The starting design is a nanobody of 116 residues, modelled against the strands and loops of a winged helix-turn-helix transcriptional regulator from Actinomycetes. Every structure and binding outcome here is a computational prediction, and none comes from an assay.

Target sequence: MRVWQCEHVHPAAPSTYDDAAELLKALAHPLRLLLIHELADGPRCVHELVTTSGAAQPLVSQHLKVLRGARVVTSRRRAREVVYALADEHVIHIAADAVRHSQEEHP

Starting binder sequence: EVKLVESGGGLVQPGGSLRLSCAASGSGANLFSMGWYRQTPGKQRDLVADILITGSTDYGDSVKGRFTISRDNTKNTVYLQMNSLKPEDTAVYYCYGVGRFLDEYWGQGTQVTVSS

Numbering runs sequentially along each chain, not by an antibody scheme, and all substitutions are in the binder. In CDR1, Phe32 rests on target Pro43 and Val83. In CDR2, Asp50, Leu52 and Ser56 gather around target Arg78. CDR3 meets target Arg76 with Tyr96, Val98 and Glu104, while its Arg100, Phe101 and Leu102 spread over the neighbouring surface.

The first design combines Phe32→Asp and Ile53→Thr. Phe32 lies against target Pro43 and Val83, whereas Ile53 in CDR2 has no stable contact. The predicted outcome is a large loss of affinity. The binder can no longer be placed reliably. A charge facing nonpolar side chains is a plausible cause, but the two substitutions cannot be separated.

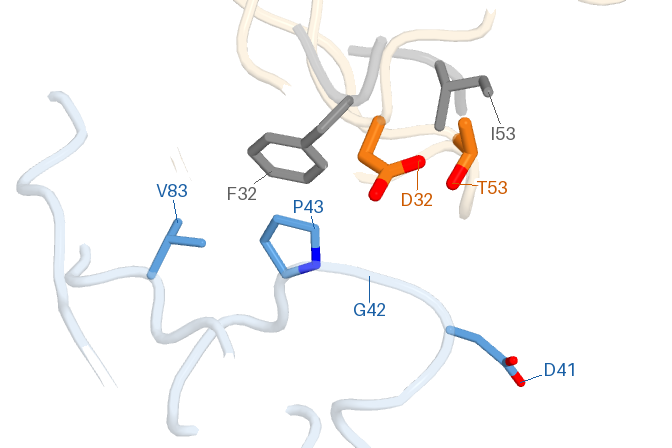
Phe32→Asp and Ile53→Thr with target Asp41, Gly42, Pro43 and Val83, showing old side chains in gray, new ones in orange and target residues in blue. Each close-up shows one of several predicted models, with close polar atoms joined by dashes; the text follows the consensus of the predictions, so the two can differ.

The next design pairs Phe32→Tyr, at the same nonpolar patch, with Ser56→Asn, where serine makes a backbone hydrogen bond to target Arg78. The modelled complex is likely tighter than with the starting design. Tyr32 preserves the ring's contacts, and Asn56 keeps the backbone bond while adding a side-chain hydrogen bond to that arginine. Either could be responsible, and both are carried forward.

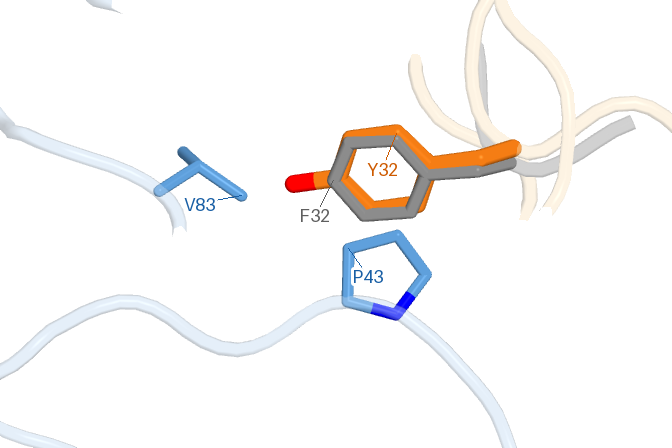
Phe32→Tyr beside target Pro43 and Val83.

Ser33→Ile changes a CDR1 residue with no lasting hold on the target. Predicted binding stays about where it was. The isoleucine only grazes target Arg76 and Arg78, perhaps too lightly to matter, and the best design so far is unchanged.

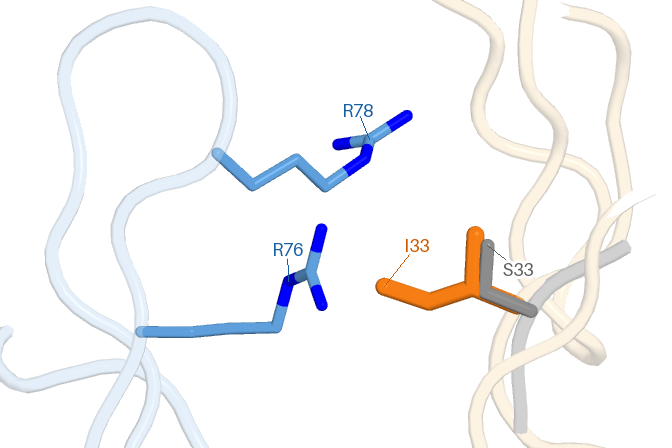
Ser33→Ile with target Arg76 and Arg78.

Ser33→Ile now comes with Tyr96→Glu, replacing a tyrosine that leans on target Arg76 and hydrogen bonds to it. The model expects binding to rise. Glu96 forms a salt bridge with that arginine, and binder Tyr37, in the framework, gains a hydrogen bond to it. Since Ile33 did little alone and still makes only light contact, the new charge pair probably explains the gain. Both substitutions are kept.

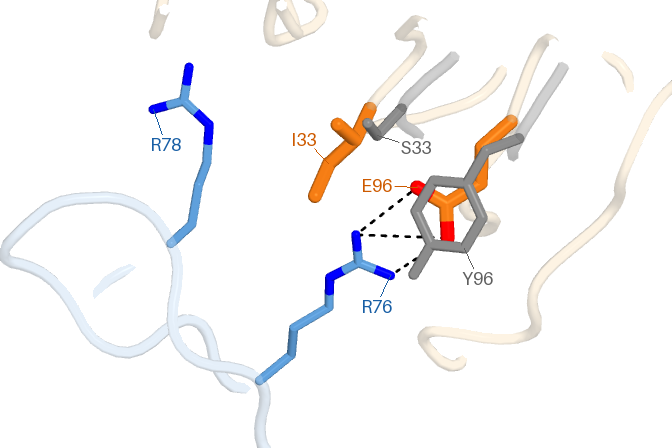
Tyr96→Glu and Ser33→Ile with target Arg76 and Arg78.

Leu102→His alters a CDR3 side chain nestled among target Pro43, Thr74, Ser75, Val83 and Ala85. The prediction is a large loss of affinity relative to the best design so far. Histidine occupies much the same site and even hydrogen bonds to target Thr74, while binder Tyr32 shifts from target Val83 toward Asp41 and Gly42. Burying a polar ring probably costs more than the new bonds repay.

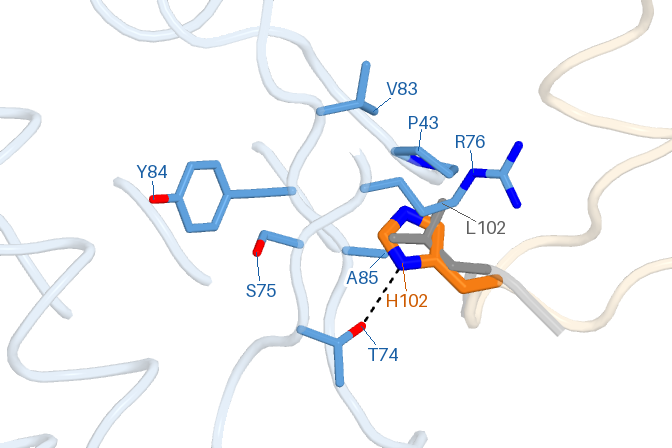
Leu102→His among target Pro43, Thr74, Ser75, Val83 and Ala85.

Ile33→Phe and Phe101→Met are tried together. Ile33 brushes target Arg76 and Arg78, and Phe101 lies along target Leu86, Ala87, Asp88 and Glu89. The computed complex is likely looser than with the best design so far. Phe33 presses against both arginines, but binder Tyr37 loses its bond to target Arg76, and Met101 only skims the surface the ring covered. Either change could account for the loss.

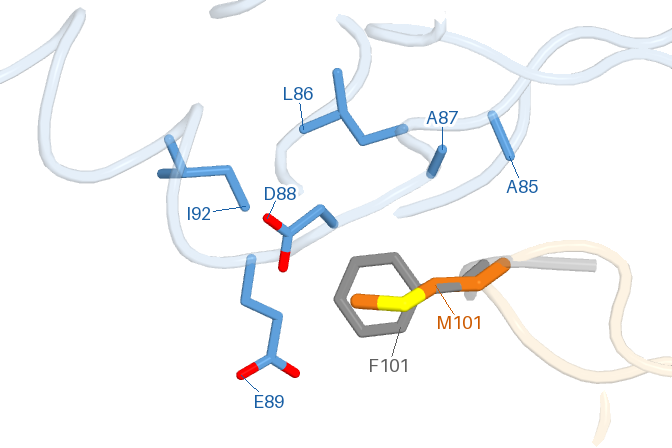
Phe101→Met beside target Ala85 to Glu89 and Ile92.

Phe101→Lys changes only the ring lying along target Leu86 to Glu89. Predicted binding goes down sharply. Lysine might seem a match for target Asp88 and Glu89, yet it forms no salt bridge and makes only glancing contact. This stretch seems to reward a broad packing surface more than an opposite charge.

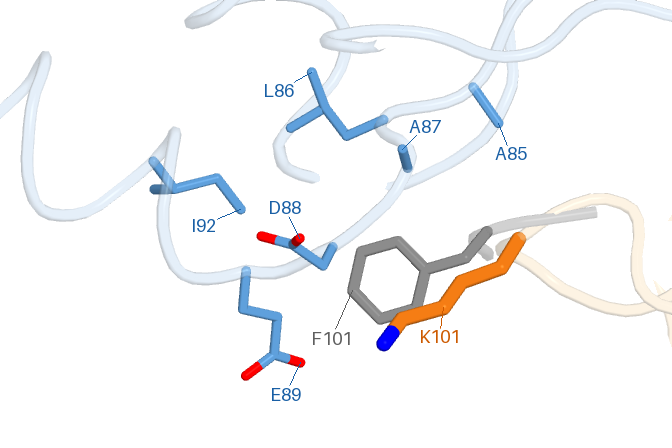
Phe101→Lys beside target Ala85 to Glu89 and Ile92.

Thr57→Pro replaces a CDR2 residue at the fringe of target Arg78. The model expects binding to hold. Proline is just as peripheral. Binder Asp50 settles against the arginine while Asn56 loses its side-chain bond to it, changes that may be minor or may cancel. Thr57 stays.

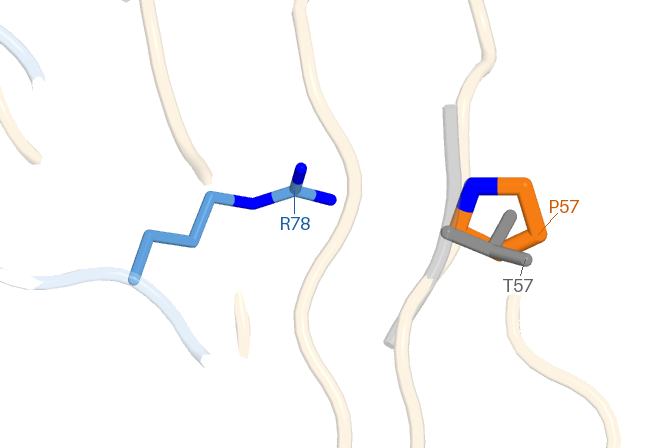
Thr57→Pro near target Arg78.

Leu102→Gln comes with Glu104→Asp. The leucine sits between target Pro43 and the strands, and the glutamate forms a salt bridge with target Arg76. The predicted outcome is a loss of affinity. Asp104 keeps the bridge, while Gln102 hydrogen bonds to target Thr74 but gives up contact with Pro43, Ser75 and Val83. As with histidine, polarity at position 102 is a likely cost, though the shorter acid may contribute.

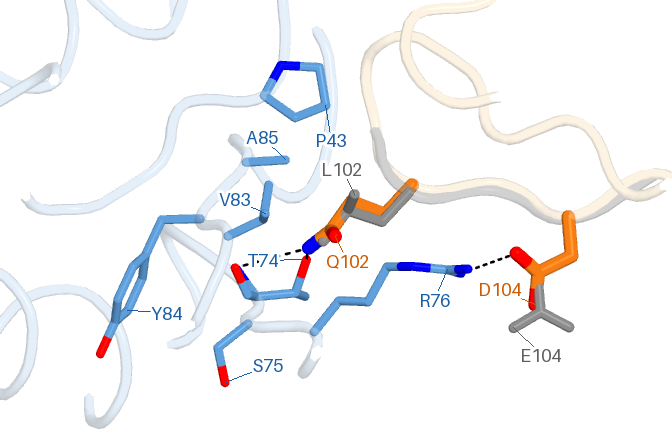
Leu102→Gln and Glu104→Asp with target Pro43, Thr74, Arg76, Val83 and Ala85.

Leu52→Tyr and Phe101→Leu change a leucine resting on target Arg78 and the ring covering target Leu86 to Glu89. The complex is predicted to be far looser than with the best design so far. No dependable binding geometry emerges, so there are no new contacts to read. Losing the ring would fit the earlier results, but the bulkier Tyr52 could also interfere.

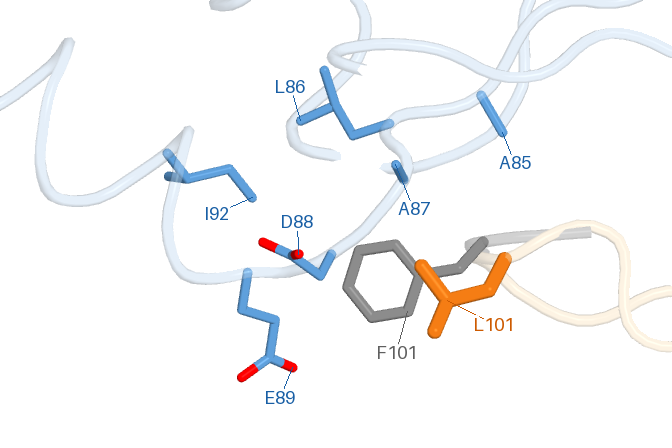
Phe101→Leu beside target Ala85 to Glu89 and Ile92.

Asn56→Trp replaces a residue that hydrogen bonds to target Arg78 through both backbone and side chain. Computed binding goes down. Tryptophan loses those bonds and lies against target His47 instead. Elsewhere the binder picks up contacts with target Ala79 and Arg80, while its Tyr32 leaves target Val83. The large ring appears to shift the binder into a less favorable seat.

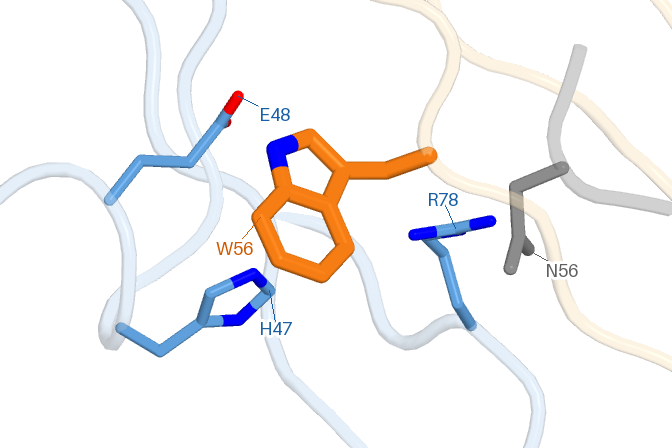
Asn56→Trp with target His47, Glu48 and Arg78.

Leu102→Met returns to the leucine surrounded by target Pro43, Thr74, Ser75, Val83 and Ala85. The model expects binding to remain about level. Methionine covers most of the same surface, exchanging target Thr74 for Arg76 and Tyr84. Binder Tyr32 shifts much as it did with His102, which suggests that polarity, more than this shift, lay behind the histidine result. Leu102 is retained.

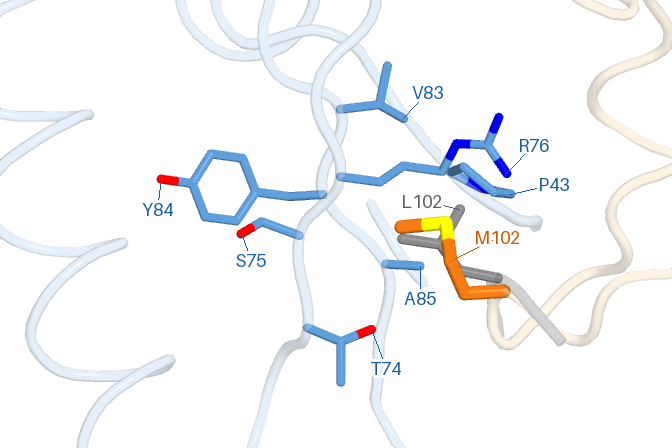
Leu102→Met among target Pro43, Thr74 to Arg76 and Val83 to Ala85.

Phe101→Pro exchanges the aromatic side chain on target Leu86 to Glu89 for a small ring tied to the backbone. The prediction is a large loss of affinity. Proline scarcely reaches target Leu86 and Ala87, and new binder contacts at target Ala79 and Arg80 do not compensate. Lost packing is the likely cause, possibly compounded by a constrained loop.

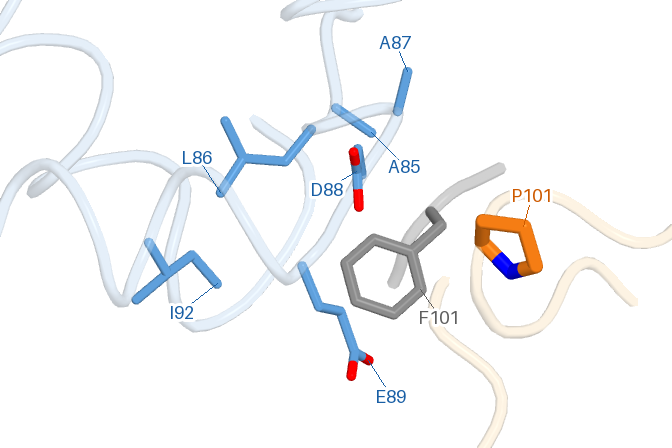
Phe101→Pro beside target Ala85 to Glu89 and Ile92.

Gly99→His adds a side chain where CDR3 just brushes target Pro43. The modelled complex is likely looser than with the best design so far. Histidine makes the same faint contact, which does not explain the result. Binder Tyr32 leaves target Val83 and contacts appear at target Ala79 and Arg80, so glycine may permit a loop shape that seats the binder better.

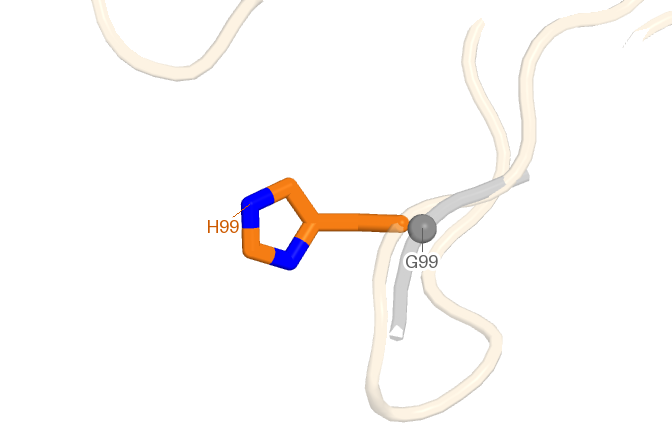
Gly99→His, with no target residue close enough to be drawn.

Asn56→Asp puts an acid in place of the amide that hydrogen bonds to target Arg78. Predicted binding stays put. Aspartate keeps the backbone bond and forms a salt bridge with the arginine. The charge may add little because binder Asp50 already supplies one, and Asn56 remains in place.

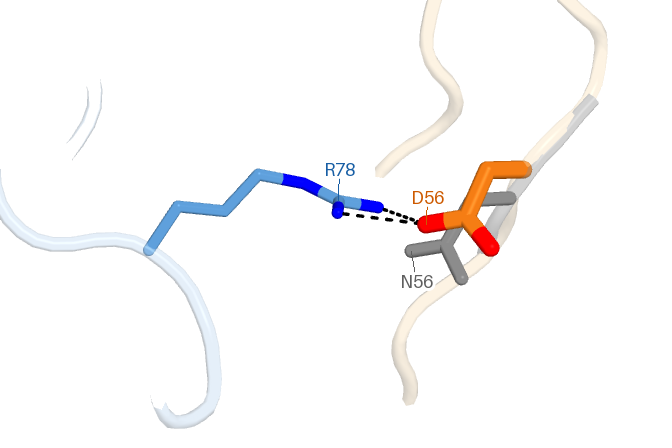
Asn56→Asp beside target Arg78.

Asn56→Gly removes the side chain that reaches target Arg78 altogether. The model expects binding to hold, and Asn56 again stays. Glycine retains only the backbone hydrogen bond. Asparagine, aspartate and glycine all share this bond and tryptophan lacks it, so it probably matters more than the side chain. This also hints that Tyr32 supplied the earlier joint gain, though that substitution is not tested alone.

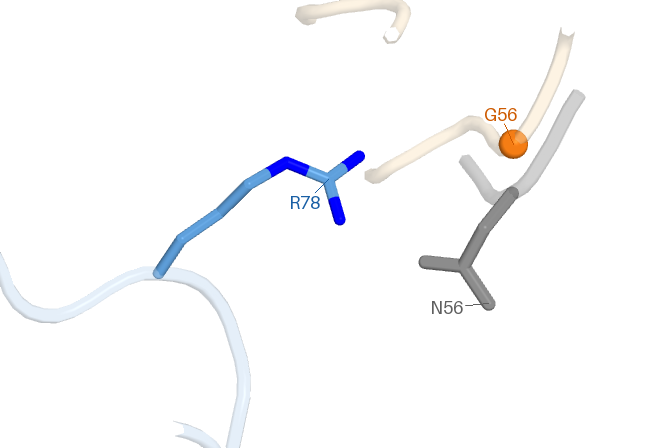
Asn56→Gly beside target Arg78.

Arg100→Val and Phe101→Ile change adjacent CDR3 residues, one hydrogen bonded to the backbone of target Ala40 and the other spread over target Leu86 to Glu89. The predicted outcome is a large loss of affinity. Val100 trades its predecessor's bond for contact with target Pro43, and Ile101 only grazes target Thr74 and Leu86. Binder Asn56 also loses its backbone bond to target Arg78, so several losses may contribute.

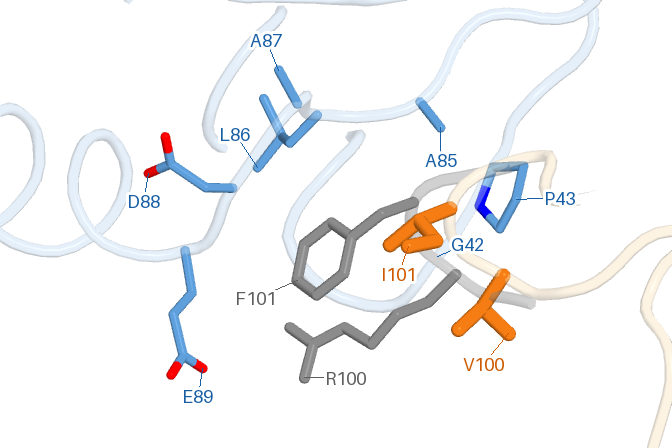
Phe101→Ile and Arg100→Val with target Gly42, Pro43 and Ala85 to Glu89.

Asp103→Lys reverses the charge of a CDR3 residue with no consistent target contact. The computed complex is likely tighter than with the best design so far, and the substitution is kept. Lys103 has no stable contact either, but binder Tyr32 now lies against target Arg44 and hydrogen bonds to target Glu48 and the backbone of Cys45. The effect seems indirect, perhaps through loop shape or longer-range electrostatics.

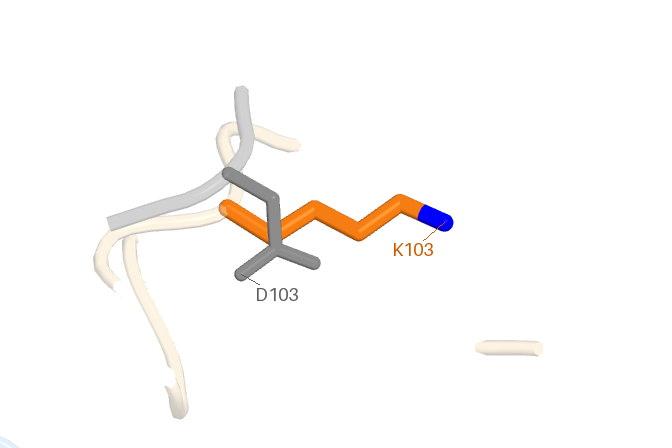
Asp103→Lys, with no target residue close enough to be drawn.

The best design overall carries Phe32→Tyr, Ser33→Ile, Ser56→Asn, Tyr96→Glu and Asp103→Lys. It is predicted to bind far better than the starting design, and its interface is modelled with confidence.

Final binder sequence: EVKLVESGGGLVQPGGSLRLSCAASGSGANLYIMGWYRQTPGKQRDLVADILITGNTDYGDSVKGRFTISRDNTKNTVYLQMNSLKPEDTAVYYCEGVGRFLKEYWGQGTQVTVSS

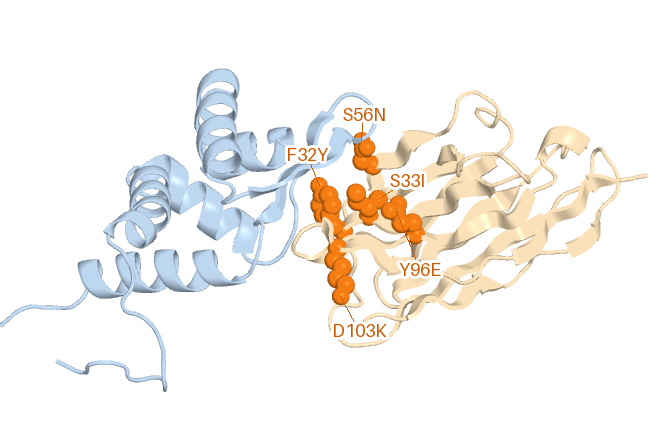
The whole final complex, with the target in pale blue, the binder in pale orange and the side chains that differ from the start as orange spheres.

For this target, the predictions favor a binder that combines close nonpolar packing with acidic partners for target Arg76 and Arg78. At binder position 101 they favor phenylalanine, lying along target Leu86 to Glu89 and reaching Ile92; every design that replaces it fares worse. Position 102 suits a hydrophobic side chain, either leucine or methionine. At position 32 the favored design has tyrosine, whose ring covers target Pro43 and Val83 and whose hydroxyl offers hydrogen bonding nearby.

Target Arg76 is best served by binder Glu96 and Glu104, supported by Tyr37. Target Arg78 is held by binder Asp50, Leu52 and the backbone at position 56, where asparagine, aspartate and glycine do about equally well. Lysine is favored over aspartate at binder position 103, even without a direct contact.

The predictions argue against polar residues at binder position 102, a bulky ring at 56 and histidine in place of Gly99. Less certainly, because they appear only in pairs, they also disfavor an acid at 32 and the loss of Arg100. New hydrogen bonds or salt bridges elsewhere do not rescue predicted affinity once the central packing is given up.